# Fitting an antibody to the mixed surface of RsfS

How does an antibody cover oily side chains without stranding the charges next to them? This site on the ribosomal silencing factor RsfS, from Verrucomicrobiota, poses that problem: aromatic rings and leucine lie among acidic residues and an arginine.

Target sequence: MEPEELAKSCAQFASDKKAEGIVVLDMREISTFTDFFVICSGTSEPHLKAIAGEIESRLRVDHGVRPAAVDGFPASQWIVLDYMQVIVHVFHQERRDFYSLEDLWSDAPRLPLAL

Starting antibody Fv: VH: EVQLVESGGGLVQPGGSLRLSCAASGFTIDRQPLHWVRQAPGKGLEWVAGILSKLGQKYYADSVKGRFTISADTSKNTAYLQMNSLRAEDTAVYYCARGSALPPEFIAYWGQGTLVTVSS VL: DIQMTQSPSSLSASVGDRVTITCRASQDSYGNFAWYQQKPGKAPKLLISWVSKLESGVPSRFSGSGSGTDFTLTISSLQPEDFATYYCQQEDLYVFTFGQGTKVEIK

Here is the predicted structure of the unmutated complex.
Amino acid sequence: MEPEELAKSCAQFASDKKAEGIVVLDMREISTFTDFFVICSGTSEPHLKAIAGEIESRLRVDHGVRPAAVDGFPASQWIVLDYMQVIVHVFHQERRDFYSLEDLWSDAPRLPLAL
Amino acid sequence: EVQLVESGGGLVQPGGSLRLSCAASGFTIDRQPLHWVRQAPGKGLEWVAGILSKLGQKYYADSVKGRFTISADTSKNTAYLQMNSLRAEDTAVYYCARGSALPPEFIAYWGQGTLVTVSS
Amino acid sequence: DIQMTQSPSSLSASVGDRVTITCRASQDSYGNFAWYQQKPGKAPKLLISWVSKLESGVPSRFSGSGSGTDFTLTISSLQPEDFATYYCQQEDLYVFTFGQGTKVEIK
Repeated sequence: MEPEELAKSCAQFASDKKAEGIVVLDMREISTFTDFFVICSGTSEPHLKAIAGEIESRLRVDHGVRPAAVDGFPASQWIVLDYMQVIVHVFHQERRDFYSLEDLWSDAPRLPLAL
Repeated sequence: EVQLVESGGGLVQPGGSLRLSCAASGFTIDRQPLHWVRQAPGKGLEWVAGILSKLGQKYYADSVKGRFTISADTSKNTAYLQMNSLRAEDTAVYYCARGSALPPEFIAYWGQGTLVTVSS
Repeated sequence: DIQMTQSPSSLSASVGDRVTITCRASQDSYGNFAWYQQKPGKAPKLLISWVSKLESGVPSRFSGSGSGTDFTLTISSLQPEDFATYYCQQEDLYVFTFGQGTKVEIK
């Protein structure tokens, strides 16, 4: 699965579970460790789990794609799905605001999304 | 290859000042949190300070607030710890340490340490 | 304000023994919790991140577990190279707290 398609699919699946503030950062010109970040928020621990679970399940069922690692599960306010070329960040909003990944990587272009 | 090299340690009298340097290579320090962690002889690890240069954020342990200042010069890829009003209990090996590219911060990269001795 | 209390402060064990070190935090870490190994004269080495994720190159005899405020490092079959001091660590919003350390000695 191509990394851009994978990133957009993650964004769509997060949207299907009502994730908020979904952005995709194009990291290809500024990073050596990944091609895309997908960043989104949930409102509670069960909501974060639902978002992360939807992404993981849909990619497995629809495309046979599995993450290399899942971090922060199950009791975290920040879940990371590591698909190597795409890294998905599912945050509780307070953690998202404080860690400020979007500001840290503000020179990364954002992919347009049709959600 | 990621490397962190501390320098500037030495013997200093109580009330004196010393500036430690941490030269970084293999990455740029503007996006990576850098930390100072110290270890007094025969004692455990104590986090001292951290800096995230891109966002202008600096953090200090209560034990050093008002006396120590962390800073960075991104053009030289170097972080600094300015230590003022030094006390005997500041005697320690000071490690420069790099946090993760992906928070939360887990310190995977450590320098060799530089010894600071505060004694008359 | 977070405080980390490790137990025991030291222990002696034989090669092949199962070793358990515990760490209690004064506040929930929300998974921002790690274990470090330090050998004499060396800088610390990250062993385990995210409570239970083994770092690359760390032997499978090491494991981490726990949740909330209570965490455990286990060495399933102690080896001679595991003689070291072990530290737990919590991170909250870029502020770090280490436990006091546990020295593991081989009988």

Residues are numbered sequentially along each chain. Every structure here, and every gain, loss or tie, is a computational estimate rather than a measurement. Each trial mutates the best design so far, called the parent.

## Light CDR1 and the heavy loops

Trial 1 is light Y30G. The original tyrosine rests against target Gln77 and hydrogen-bonds to Ser76 through its backbone. The mutation is predicted to be affinity-neutral. Glycine only grazes target Phe73, Ala75 and Ser76, which suggests the tyrosine ring contributes little.

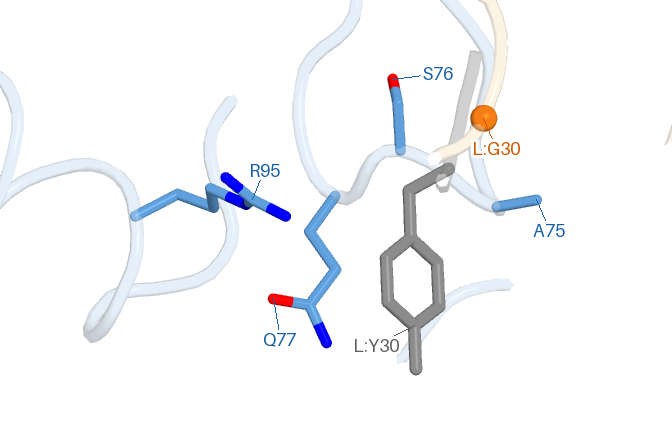
Light Y30G near target Ser76 and Gln77, with the old side chain in gray, the new one in orange and target residues in blue. The close-ups each come from a single predicted structure, whose polar contacts are dashed; some don't hold up in repeat predictions, and the text doesn't count them.

Trial 2, heavy K54R, replaces a lysine lying against target Leu104. With this mutation, binding would probably be unchanged. Arginine keeps that contact and adds a salt bridge to target Asp107. Heavy Arg31 already pairs with that aspartate, so another partner may have little to offer.

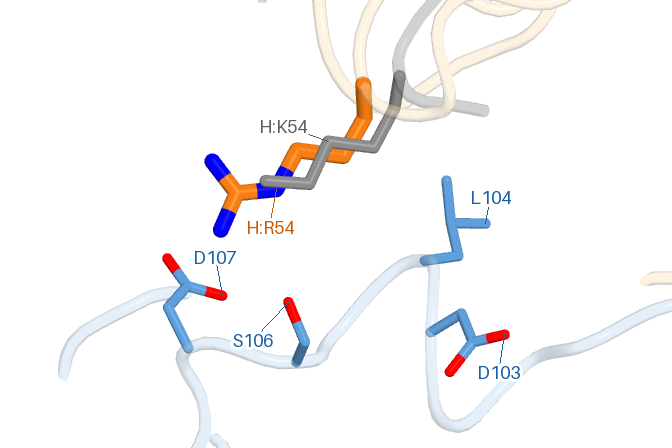
Heavy K54R with target Leu104 and Asp107.

Trial 3 tries light Y30H, again replacing the tyrosine beside target Ser76 and Gln77. This leaves the modelled hold on the target tighter, and the variant becomes the parent. Histidine still leans on Gln77 and now hydrogen-bonds to target Glu45. That bond plausibly explains the gain, even though some contacts with target Tyr99 disappear elsewhere.

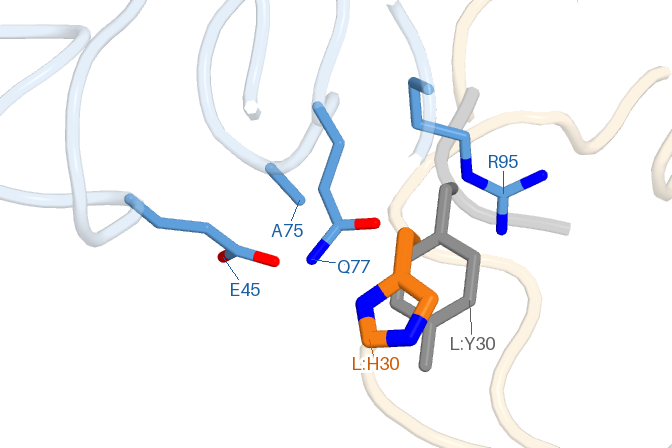
Light Y30H with target Glu45 and Gln77.

Trial 4, heavy P104F, changes a proline that sits against target Trp78. In terms of predicted binding, it is neither a gain nor a loss. The phenylalanine reaches target Leu101 and Leu104, and heavy Glu105 picks up Trp78. However, heavy Tyr59 loses target Phe98 and light Leu93 loses target Arg95, so the changes may cancel.

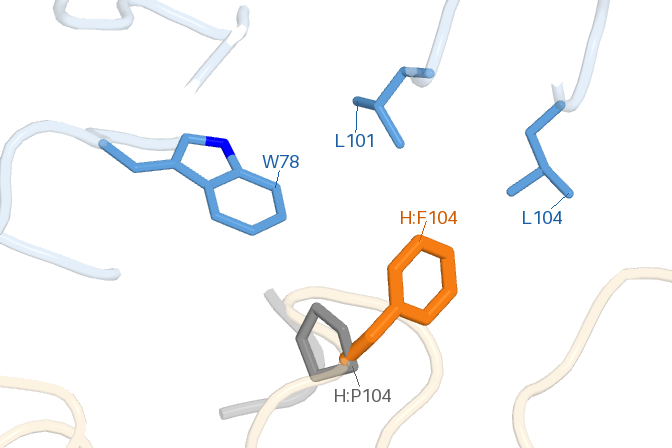
Heavy P104F with target Trp78, Leu101 and Leu104.

## Around target Leu104 and the neighboring contacts

Trial 5 combines heavy L55K and Q57L. Leu55 covers target Asp103 and Leu104, while Gln57 just brushes target Phe98. The computed effect on binding is a large reduction. Lys55 meets target Ser100 and forms a salt bridge with Asp103 but leaves Leu104, and Leu57 finds no lasting partner. Lost hydrophobic cover is a likely cause, though either mutation could be responsible.

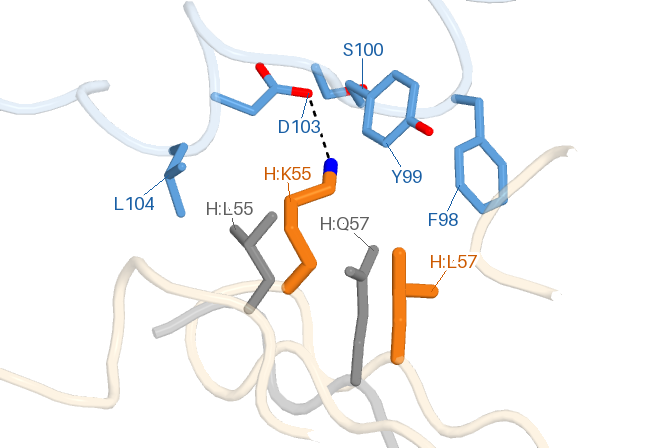
Heavy L55K and Q57L with target Phe98, Ser100, Asp103 and Leu104.

Trial 6 pairs heavy L55Y with light D92K, changing that same leucine and an aspartate that salt-bridges to target Arg95. Predicted binding heads sharply downward. The complex cannot be placed with confidence, so its contacts offer no explanation. Tyrosine might crowd the site, and lysine might repel Arg95.

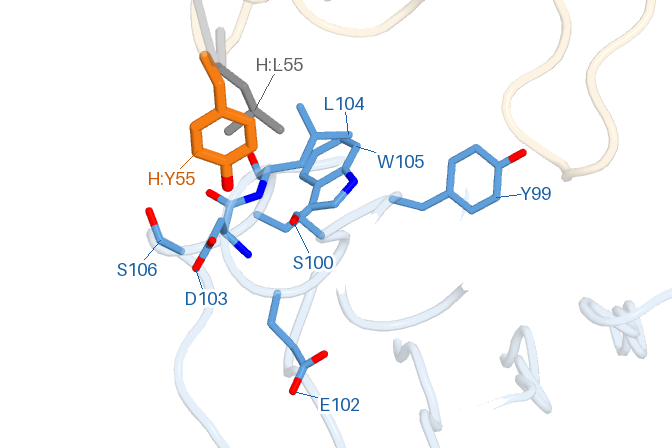
Heavy L55Y laid onto the parent's pose, near target Asp103 and Leu104.

Trial 7 makes heavy L52E and P103L. Leu52 touches target Leu104, and Pro103 touches target Trp78. The pair is predicted to be strongly affinity-reducing. Again, no reliable binding geometry emerges. A charge against Leu104 could be costly, as could losing proline's constraint on the loop, but the two cannot be separated.

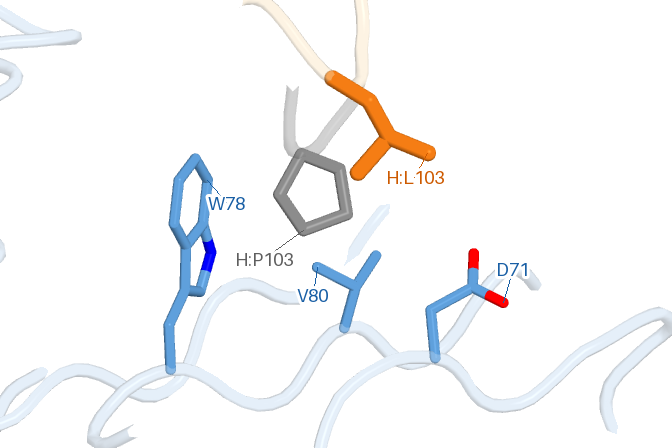
Heavy P103L with target Asp71, Trp78 and Val80.

## The CDR3 loops and their neighbors

Trial 8 brings together heavy P104S and light L93F. The proline contacts target Trp78, and the leucine lies on target Arg95 and Phe98. With both mutations, binding would probably improve, so this design becomes the parent. Ser104 makes no persistent contact, while Phe93 keeps the leucine's partners and extends to target Glu94. The broader ring is an appealing explanation, although this trial alone cannot assign credit.

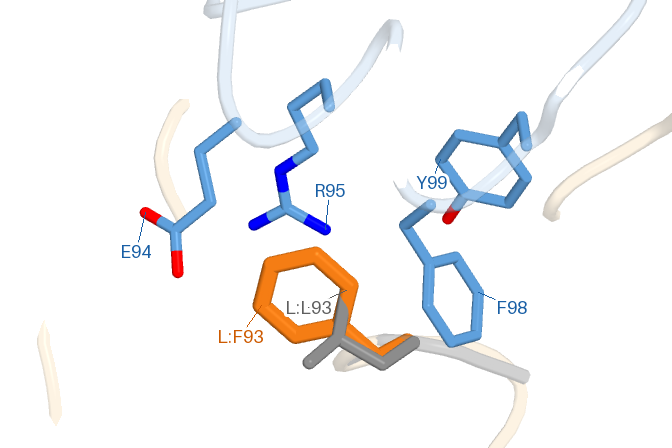
Light L93F with target Glu94, Arg95 and Phe98.

Trial 9 is heavy L55P with heavy L102K. Leu55 lies over target Asp103 and Leu104, and Leu102 meets target Phe33. The pair leaves the predicted hold far looser. Pro55 falls out of regular contact, and Lys102 trades Phe33 for a salt bridge with target Asp82. The new ion pair seems unable to repay the lost packing or any strain from proline.

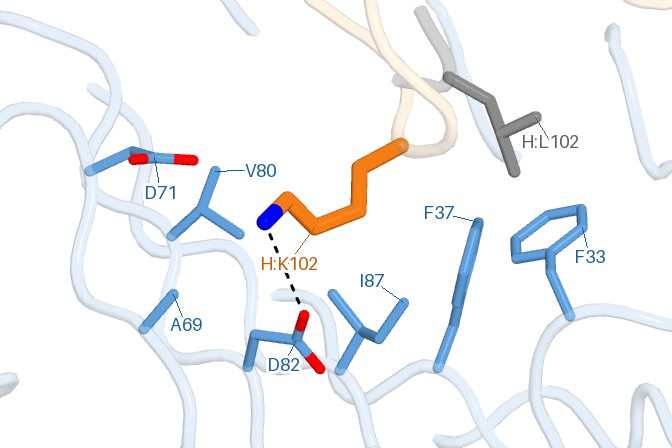
Heavy L102K with target Phe33 and Asp82.

## The light chain from Glu45 to Phe98 of the target

Trial 10, light H30S, removes the histidine that bonds to target Glu45 and rests on Gln77. For computed binding, this is a step backward. Serine hydrogen-bonds to target Arg95 and makes a backbone bond with Ser76, but these apparently do not replace the histidine's contacts. Of the residues tried here, only histidine reaches Glu45.

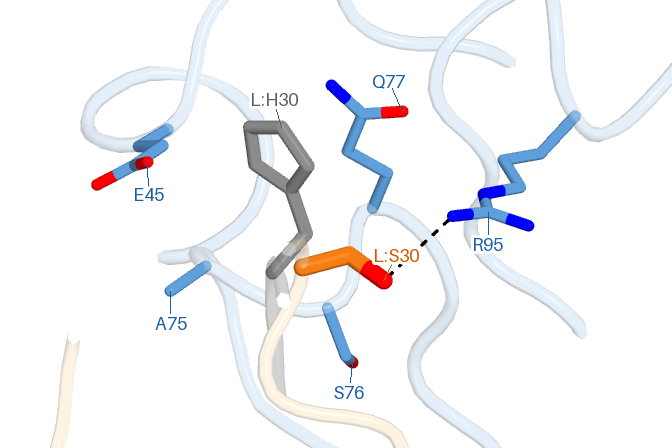
Light H30S with target Glu45, Ser76, Gln77 and Arg95.

Trial 11 combines light W50K and F93D. The tryptophan spans target Asp71, Gly72 and Ser76, and the phenylalanine covers target Glu94, Arg95 and Phe98. The expected effect on binding is a large reduction. Lys50 retains only Gly72. Asp93 still touches Phe98 and pairs with Arg95, but light Asp92 loses its own bridge to that arginine. The design seems to give up two broad rings merely to relocate a salt bridge.

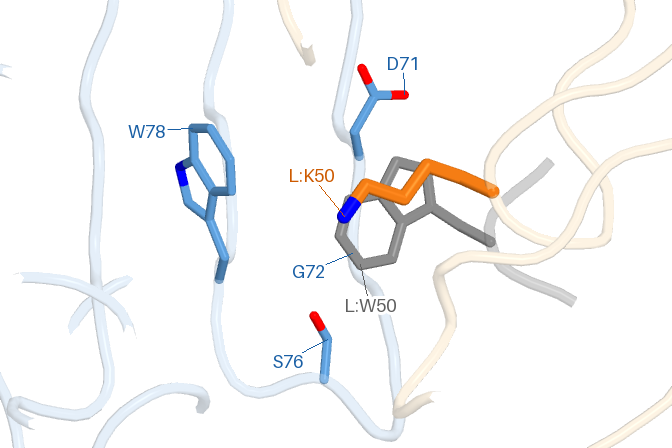
Light W50K with target Asp71, Gly72 and Ser76.

Trial 12, light F93Y, adds a hydroxyl to the ring lying on target Glu94, Arg95 and Phe98. Predicted binding moves neither up nor down. Tyrosine stays on Arg95 and Phe98 and hydrogen-bonds to Glu94, while light Trp50 slips off target Ser76. The ring appears to matter more than the hydroxyl.

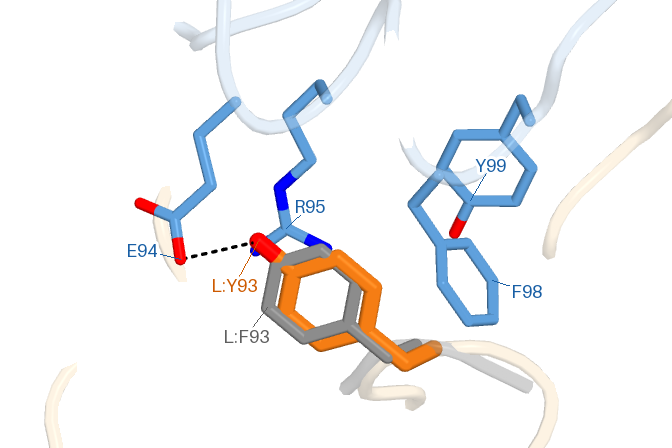
Light F93Y with target Glu94, Arg95 and Phe98.

Trial 13 is light W50T, replacing only the tryptophan over target Asp71, Gly72 and Ser76. It is predicted to be affinity-reducing. Threonine, like lysine before it, touches just Gly72, suggesting that this stretch needs the wide face of the indole.

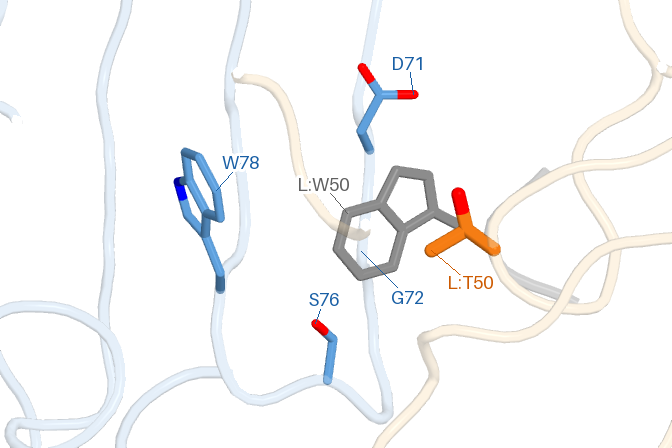
Light W50T with target Asp71, Gly72 and Ser76.

Trial 14, light F93L, restores the starting residue where phenylalanine contacts target Glu94, Arg95 and Phe98. With this reversal, binding would probably be compromised. Leucine holds on to Phe98 alone. Because heavy Ser104 remains in place, the comparison isolates position 93 and supports crediting phenylalanine in trial 8.

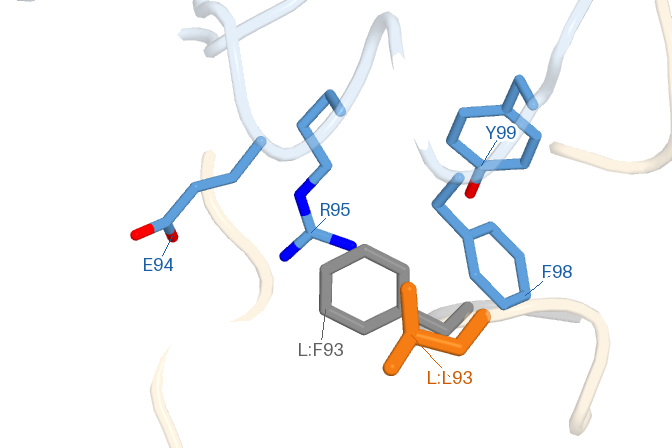
Light F93L with target Glu94, Arg95 and Phe98.

Trial 15, light N32F, changes an asparagine that hardly reaches target Arg95. It leaves the modelled hold tighter, and the mutation is kept. Phenylalanine settles against target Trp78, Arg95 and Tyr99, and light His30 gains a backbone hydrogen bond with target Gln77. The ring probably fills underused space between aromatic side chains and the arginine.

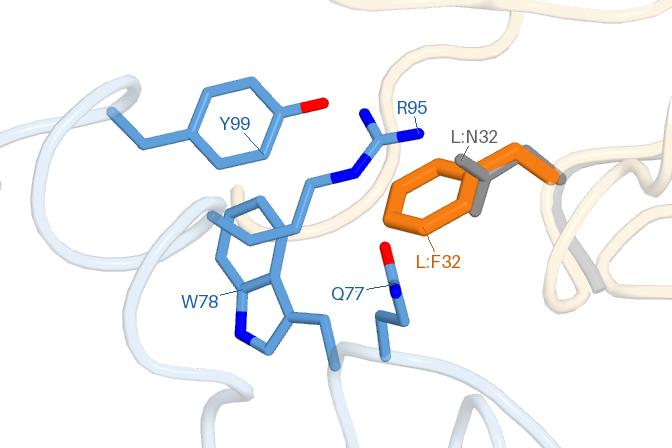
Light N32F with target Trp78, Arg95 and Tyr99.

## The whole interface

The best design carries light Y30H, N32F and L93F, together with heavy P104S. It is predicted to bind far better than the starting antibody, and its interface is modelled with confidence.

Final antibody Fv: VH: EVQLVESGGGLVQPGGSLRLSCAASGFTIDRQPLHWVRQAPGKGLEWVAGILSKLGQKYYADSVKGRFTISADTSKNTAYLQMNSLRAEDTAVYYCARGSALPSEFIAYWGQGTLVTVSS VL: DIQMTQSPSSLSASVGDRVTITCRASQDSHGFFAWYQQKPGKAPKLLISWVSKLESGVPSRFSGSGSGTDFTLTISSLQPEDFATYYCQQEDFYVFTFGQGTKVEIK

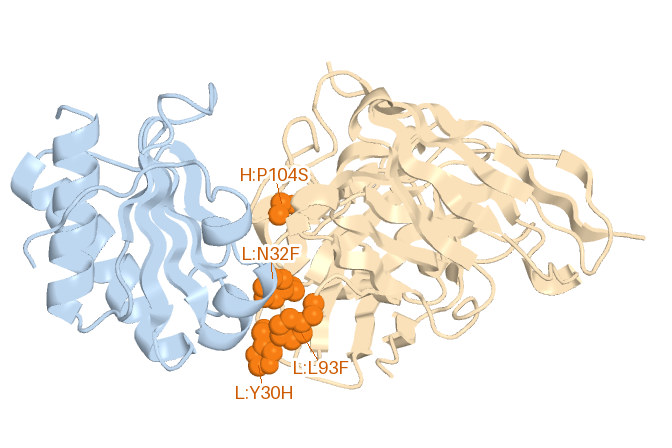
The final complex, with the target in pale blue, the binder in pale orange and side chains that differ from the start as orange spheres.

The predictions favor broad aromatic side chains on the light chain: phenylalanine at 32 against target Trp78, Arg95 and Tyr99, tryptophan at 50 over Asp71 and Gly72, and phenylalanine or tyrosine at 93 across Arg95 and Phe98. At light 30 they favor histidine, within reach of target Glu45. The retained salt bridges join light Glu91 and Asp92 to target Arg95, light Lys53 to Asp71, and heavy Arg31 to Asp107.

On the heavy chain, they favor keeping Leu52 and Leu55 on target Leu104 and Pro103 on Trp78, although those residues were changed only in paired mutations. Heavy 54 accepts lysine or arginine, and heavy 104 appears tolerant. The moves to avoid, by these predictions, are shrinking the rings at light 30, 50 and 93 of the final design and trading hydrophobic cover for a new charge, even when that charge finds a partner.